A minibinder against a DUF559 domain from Thermosulfurimonas dismutans

The target was a DUF559 domain-containing protein from the bacterium Thermosulfurimonas dismutans.

Target sequence: MAHKKKRFLYNYKLKEKARKLRKEPTPAERKLWQMLRGRRFLSIKFHRQIPIGPYIVDFCAFNPRVVIEIDGDSHYTSEARKADEHRDRYLMNLGFRVFRFTNREVLENLEGVLEYLEKNI

Starting binder, a helical protein of 66 residues: DEDLEEELEFFRNQYEIFEYPAKRTGNPVVKRILELLKSILESGFVSKADEEEFAKLQEEFDEELQ

The target's site combined a basic stretch (Arg7, Lys15, Arg19, Arg22) with a largely nonpolar surface (Ile50, Pro51, Ile52, Phe62, Tyr90, Leu94) bordered by Arg65. The binder met it with its first and third helices. All structures and binding effects here, however plausible, were computed rather than measured. Each design was made from the working design, the best so far, and compared with it.

Design 1. F10Y, N13G, Y20R and Q58N replaced binder residues that touched, respectively, the target's Lys15 and Pro51; Phe62; Arg65, Leu94 and Gly95; and Tyr90. Together they were predicted to render the binder far less potent. No reliable complex emerged. Helix-weakening glycine, or arginine beside the target's Arg65, may have contributed.

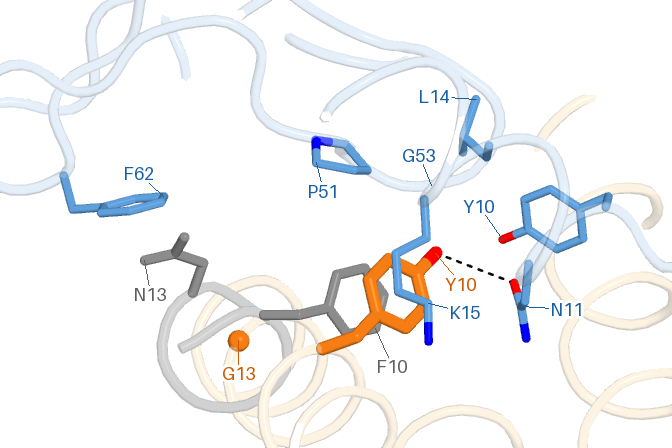
F10Y and N13G near the target's Lys15, Pro51 and Phe62, with old side chains gray, new ones orange and target residues blue. These views use one predicted model apiece and draw its polar contacts as dashes; the description keeps to bonds found in a majority of the models.

Design 2. F10V and Y20R changed the same two binder aromatics, while E52D and A55M changed residues that grazed and rested on the target's Arg7, respectively. Predicted binding was diminished. The binder docked differently, with its Val10 on the target's Tyr10, Ile50 and Phe62, and its Met55 on Tyr12 and Lys13. Its Arg20 and Asp52 found no lasting partner. Losing the rings may have unseated the first helix.

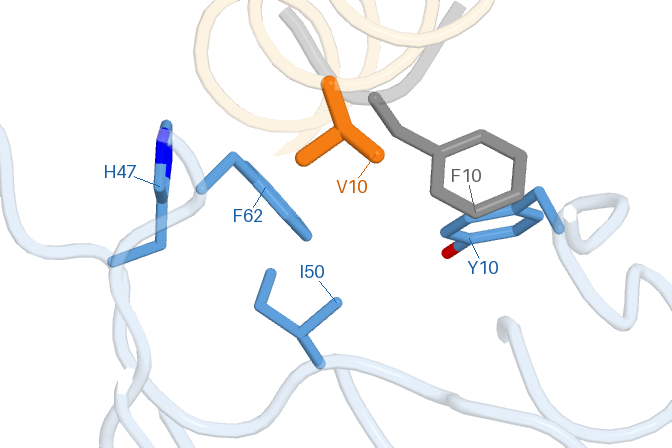
F10V near the target's Tyr10, Ile50 and Phe62, with the old binder overlaid on the new pose.

Design 3. E51V removed a third-helix salt bridge to the target's Lys15. The binder was expected to bind about as tightly, and the mutation was not kept. Valine lay against the target's Tyr12, and the binder's Glu7 traded its own Lys15 bridge for a hydrogen bond to Tyr12. The new contacts perhaps offset the lost ones.

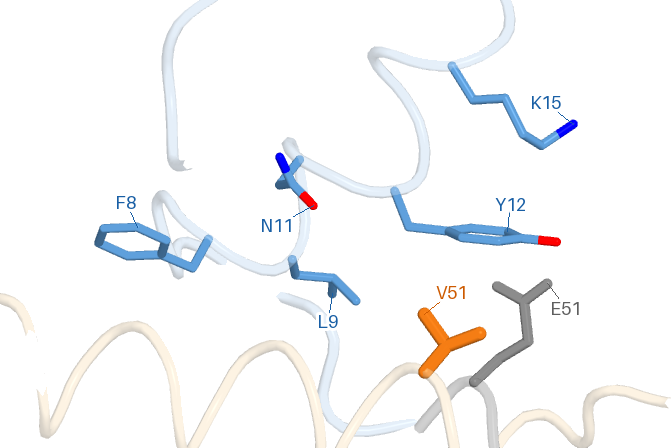
E51V near the target's Tyr12 and Lys15.

Design 4. I17V, Y20K, F54L and K56N came together. The binder's Ile17 had nestled among the target's Ile52, Phe62 and Leu94, with its Tyr20 alongside, while its Phe54 brushed Asn11 and its Lys56 met Arg7. The complex was predicted to form far less readily. No dependable pose was found, possibly because nonpolar cover at 17 and 20 shrank together.

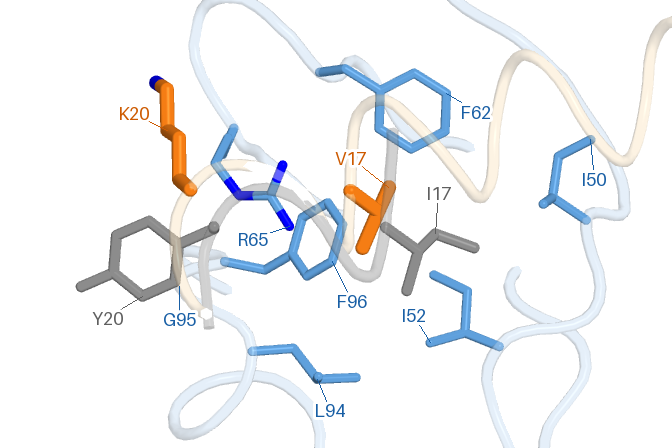
I17V and Y20K overlaid on the working design's pose, near the target's Ile52, Phe62, Arg65 and Leu94.

Design 5. F18M changed a first-helix residue with no persistent target contact. It rendered the binder more potent in the prediction, and this became the working design. Methionine also stayed clear of the target, and the binder's Ile17 lost contact with the target's Leu94, so the contacts did not explain the gain.

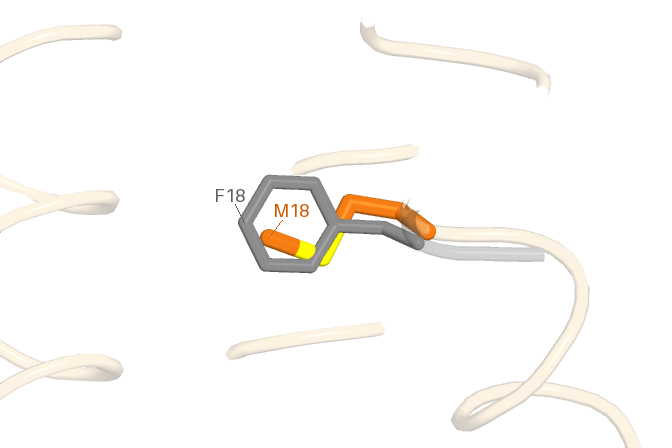
F18M, with no target residue close enough to be drawn.

Design 6. Y20Q was examined alone, replacing the binder ring that lay over the target's Arg65, Leu94 and Gly95. Predicted binding was greatly diminished. Glutamine hydrogen-bonded to Arg65 but left the other two, and the pose shifted. A broad ring probably covered this surface as no slender polar side chain could, consistent with the earlier arginine and lysine variants.

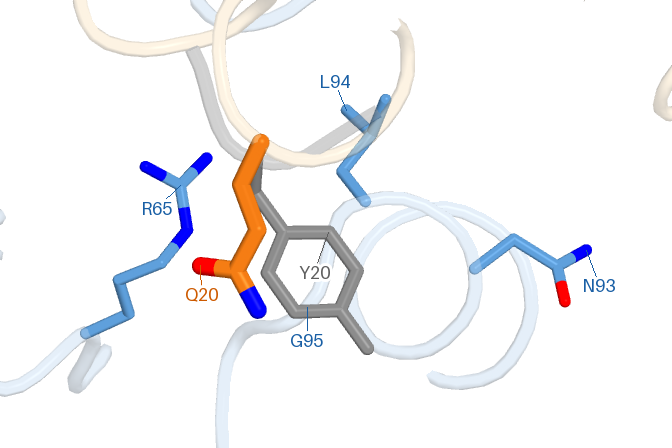
Y20Q near the target's Arg65, Leu94 and Gly95.

Design 7. D62M replaced a third-helix aspartate that leaned on and hydrogen-bonded to the target's Tyr90. The binder was expected to bind less tightly. Methionine touched the target's Pro54 and Tyr90, but the binder moved, and its Gln58 also lost a hydrogen bond to Tyr90. That tyrosine seemed to need a polar partner as well as packing.

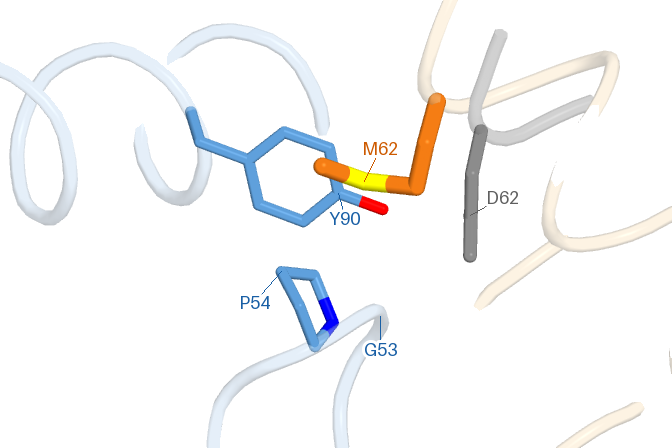
D62M near the target's Pro54 and Tyr90.

Design 8. E7T shortened a binder residue that formed salt bridges with the target's Lys15 and Arg19. The modelled complex formed about as readily, and the working design stood. Threonine hydrogen-bonded to Lys15, which apparently sufficed at this position.

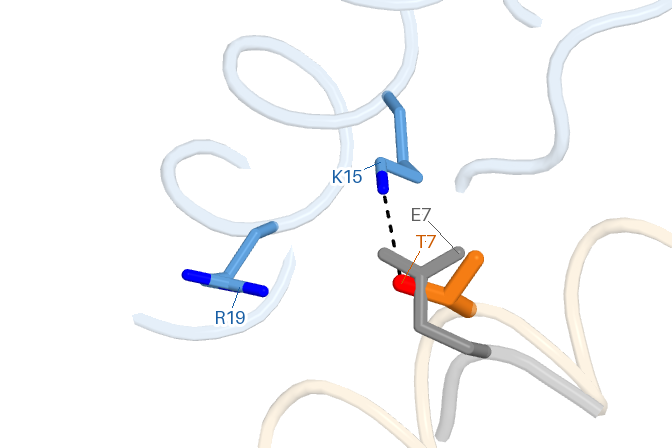
E7T near the target's Lys15 and Arg19.

Design 9. E6I, E9P, I17Q and L65A altered binder residues that, respectively, paired with the target's Arg19, skimmed His47, sat on Ile52 and Phe62, and met Tyr90 and Asn93. They rendered the binder far less potent by prediction. No trustworthy pose remained. Proline within a helix and a polar group on a nonpolar patch were both plausible causes.

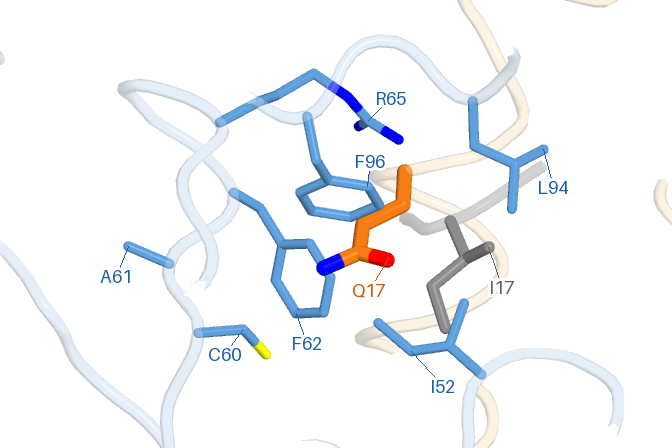
I17Q overlaid on the working design's pose, near the target's Ile52, Phe62 and Leu94.

Design 10. E7Y put a ring in place of the binder glutamate that bridged to the target's Lys15 and Arg19. Computed binding was diminished. Tyrosine lay against the target's Phe8 and Lys15 without a polar bond. Since threonine had been tolerated, lacking that bond or adding bulk probably mattered more than losing the charge.

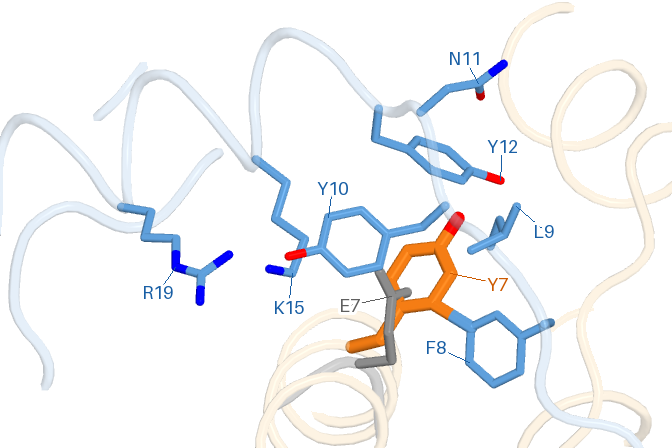
E7Y near the target's Phe8, Lys15 and Arg19.

Design 11. N13D, E16R, I33L and L65Q were combined. The binder's Asn13 had touched the target's Ile50 and Phe62, its Glu16 Phe62 and Arg65, and its Leu65 Tyr90 and Asn93; its Ile33 had no regular partner. The binder was expected to bind far less tightly. In a different pose, its Asp13 hydrogen-bonded to the target's His47, Leu33 reached Phe8, Gln65 grazed Arg7, and Arg16 held nothing. Reversing a charge near the target's Arg65 was one possible cause.

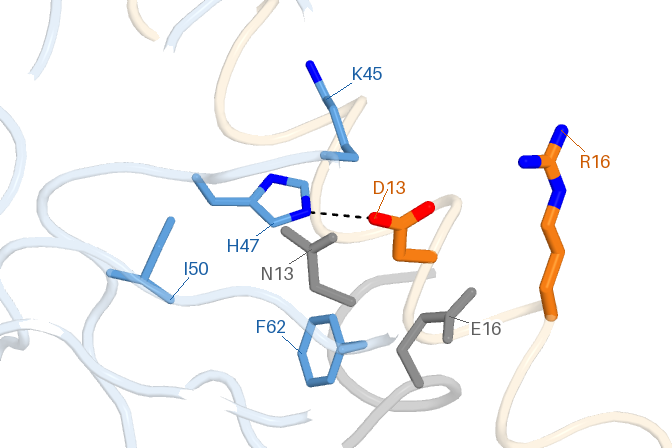
N13D and E16R near the target's His47, Ile50 and Phe62.

Design 12. P21A, E51L and A55D changed binder residues touching the target's Leu94, Lys15 and Asn11, respectively, and Q66M changed a free one. The complex was predicted to form less readily. The binder's Asp55 hydrogen-bonded to the backbone of the target's Tyr10 and Asn11, while its Leu51 met Leu9 and its Met66 met Tyr90. However, the pose shifted, Ala21 hardly reached the target's Leu94, and the binder lost its Glu7 bridge to Arg19 and Gln58 bond to Tyr90. These losses may have outweighed the gains.

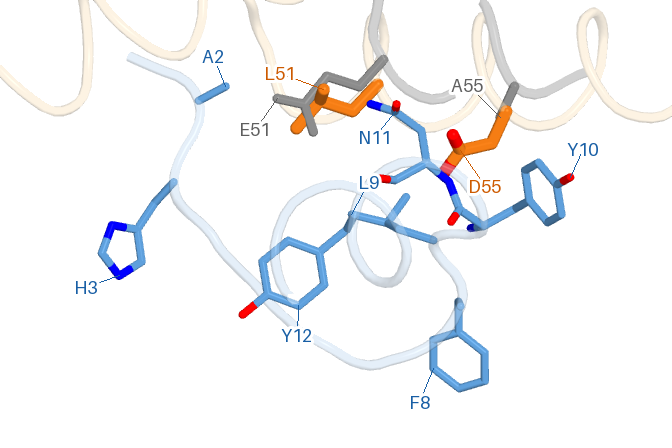
A55D and E51L near the target's Leu9, Tyr10 and Asn11.

Design 13. N13Y enlarged a binder residue resting on the target's Ile50 and Phe62. It was predicted to render the binder less potent. Tyrosine kept both contacts and added a hydrogen bond to the target's His47, but the binder's Glu7 lost its bridge to Arg19. The contacts offered no clear explanation.

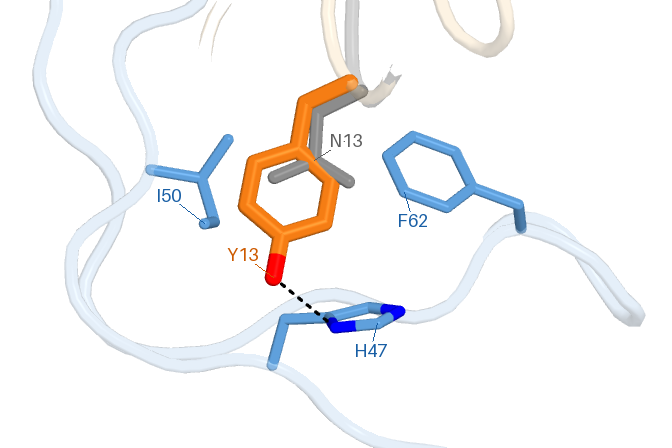
N13Y near the target's His47, Ile50 and Phe62.

Design 14. E6Q, E7D and E9V changed binder glutamates facing the target's Arg19, Lys15 and His47, while I17F enlarged the residue on its Ile52 and Phe62. Predicted binding was sharply diminished. No convincing pose was obtained, perhaps through crowding at 17 or reduced negative charge.

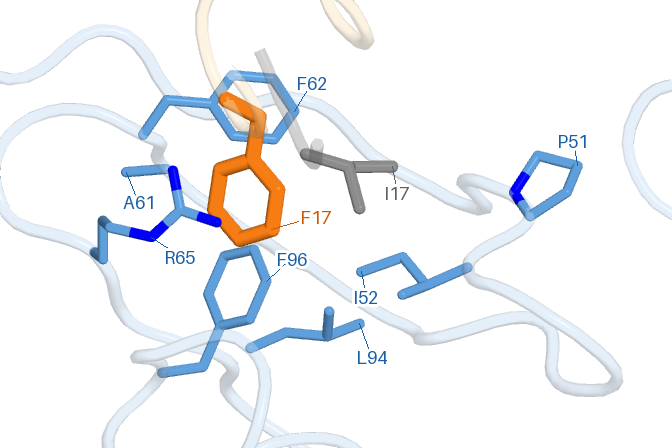
I17F overlaid on the working design's pose, near the target's Ile52, Phe62 and Leu94.

Design 15. E59A removed a third-helix salt bridge to the target's Arg7. The binder was expected to bind about as tightly, and the mutation was not carried forward. Alanine scarcely reached Arg7, and the binder's Glu7 again lost the target's Arg19. Both bridges seemed dispensable, as solvent-exposed ones often are.

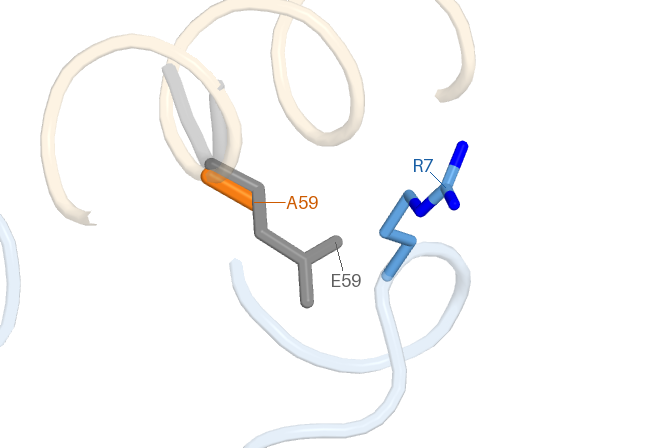
E59A near the target's Arg7.

Design 16. Q14E gave a charge to the binder residue that hydrogen-bonded to the backbone of the target's Pro51. The complex was predicted to form far less readily. Glutamate only brushed the target's Asn11 and Pro51, the pose shifted, and binder contacts with Lys15, Ile50 and Tyr90 were lost. Glutamine's amide can donate a hydrogen bond to a backbone carbonyl and a carboxylate cannot, which likely explained the drop.

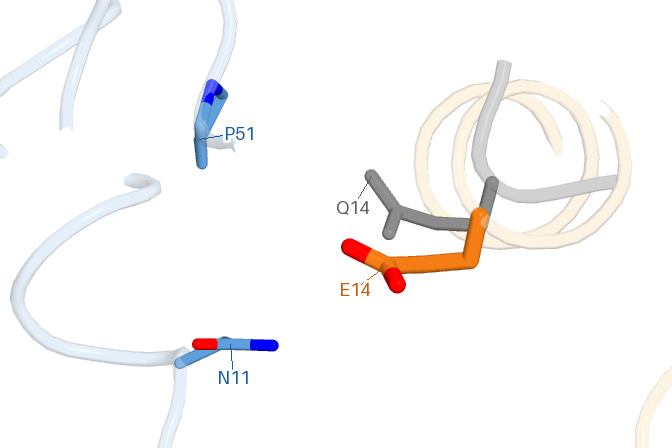
Q14E near the target's Asn11 and Pro51.

Design 17. E9S, F10Q, E16R and P21V replaced binder residues that met, respectively, the target's His47; Lys15 and Pro51; Phe62 and Arg65; and Leu94. They rendered the binder far less potent in the model. No credible pose resulted. Losing the binder's Phe10 or reversing its Glu16 charge echoed earlier setbacks, though neither was tested alone.

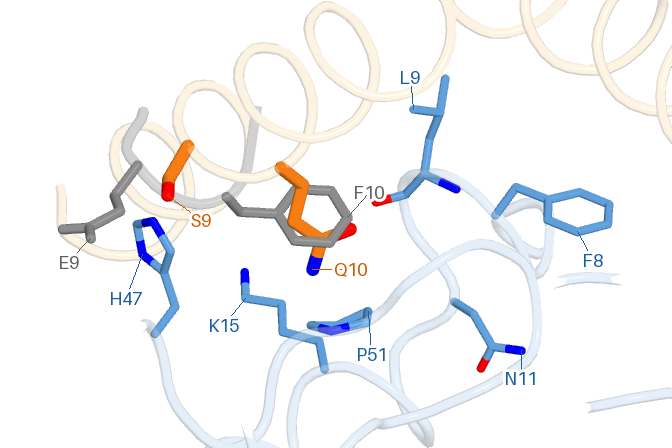
F10Q and E9S near the target's Lys15, His47 and Pro51.

Design 18. D3E, F11Y, A55D and L65Q were examined together. The binder's Asp3 and Phe11 had no steady partners, its Ala55 touched the target's Asn11, and its Leu65 touched Tyr90 and Asn93. Predicted binding was enhanced, making this the working design. The binder's Asp55 hydrogen-bonded to both backbone and side chain of the target's Asn11, against which its Phe54 now settled. Its Gln65 stayed on Tyr90, Tyr11 grazed Lys15, and Glu3 remained free. The Asn11 bonds plausibly helped, but A55D and L65Q had each appeared in poorer designs, so no single mutation could be credited.

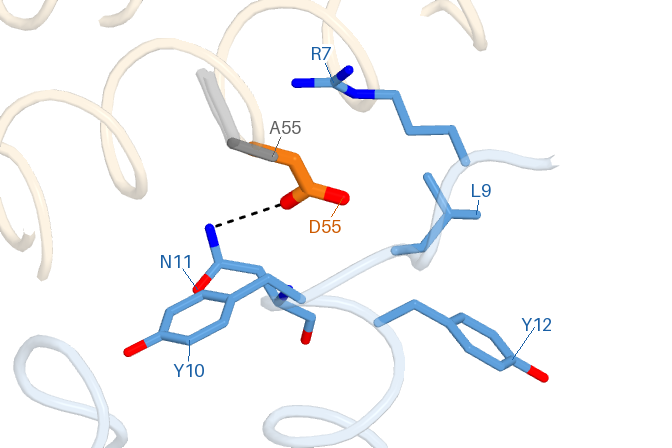
A55D near the target's Tyr10, Asn11 and Tyr12.

Design 19. I17Y enlarged the binder residue seated among the target's Ile52, Phe62 and Leu94. The binder was expected to bind far less tightly. Tyrosine kept those contacts, reached the target's Phe96 and hydrogen-bonded to the Gly53 backbone, so the contacts alone did not explain the loss. With valine, glutamine and phenylalanine also appearing only in much poorer designs, the spot may have suited isoleucine's particular shape.

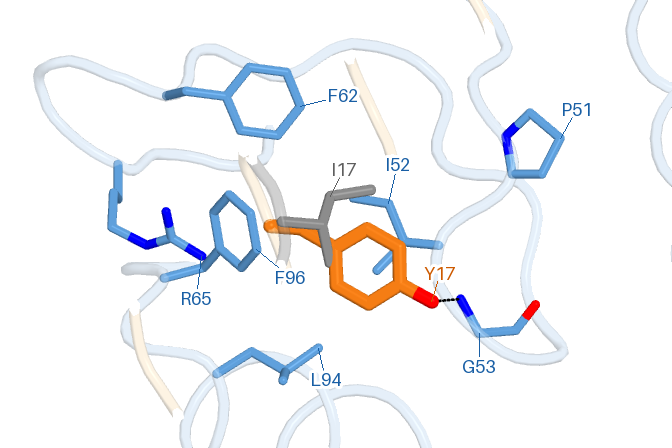
I17Y near the target's Ile52, Gly53, Phe62 and Phe96.

The best overall was design 18, carrying D3E, F11Y, F18M, A55D and L65Q. It was predicted to bind better than the starting binder, with a confidently modelled interface.

Final sequence: DEELEEELEFYRNQYEIMEYPAKRTGNPVVKRILELLKSILESGFVSKADEEEFDKLQEEFDEEQQ

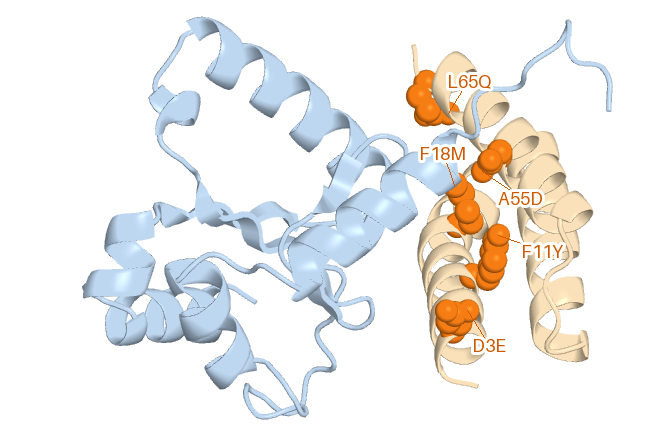
The final complex, with the target pale blue, the binder pale orange and side chains that differ from the start as orange spheres.

The predictions favored a binder anchored by its first helix: a glutamine donor at 14 for the target's Pro51 backbone, isoleucine at 17 on Ile52, Phe62 and Leu94, and tyrosine at 20 across Arg65, Leu94 and Gly95. They also favored binder Asp62 for the target's Tyr90 and, on evidence from combined mutations only, binder Phe10 on Pro51, Glu16 by Phe62 and Arg65, and Asp55 at Asn11. Binder position 7 accepted glutamate or threonine facing the target's Lys15, while the salt bridges from 51 and 59 were individually expendable. The changes to avoid were tyrosine at 7, 13 or 17, a negative charge at 14, loss of the ring at 20 and a nonpolar replacement at 62, even where they brought new contacts.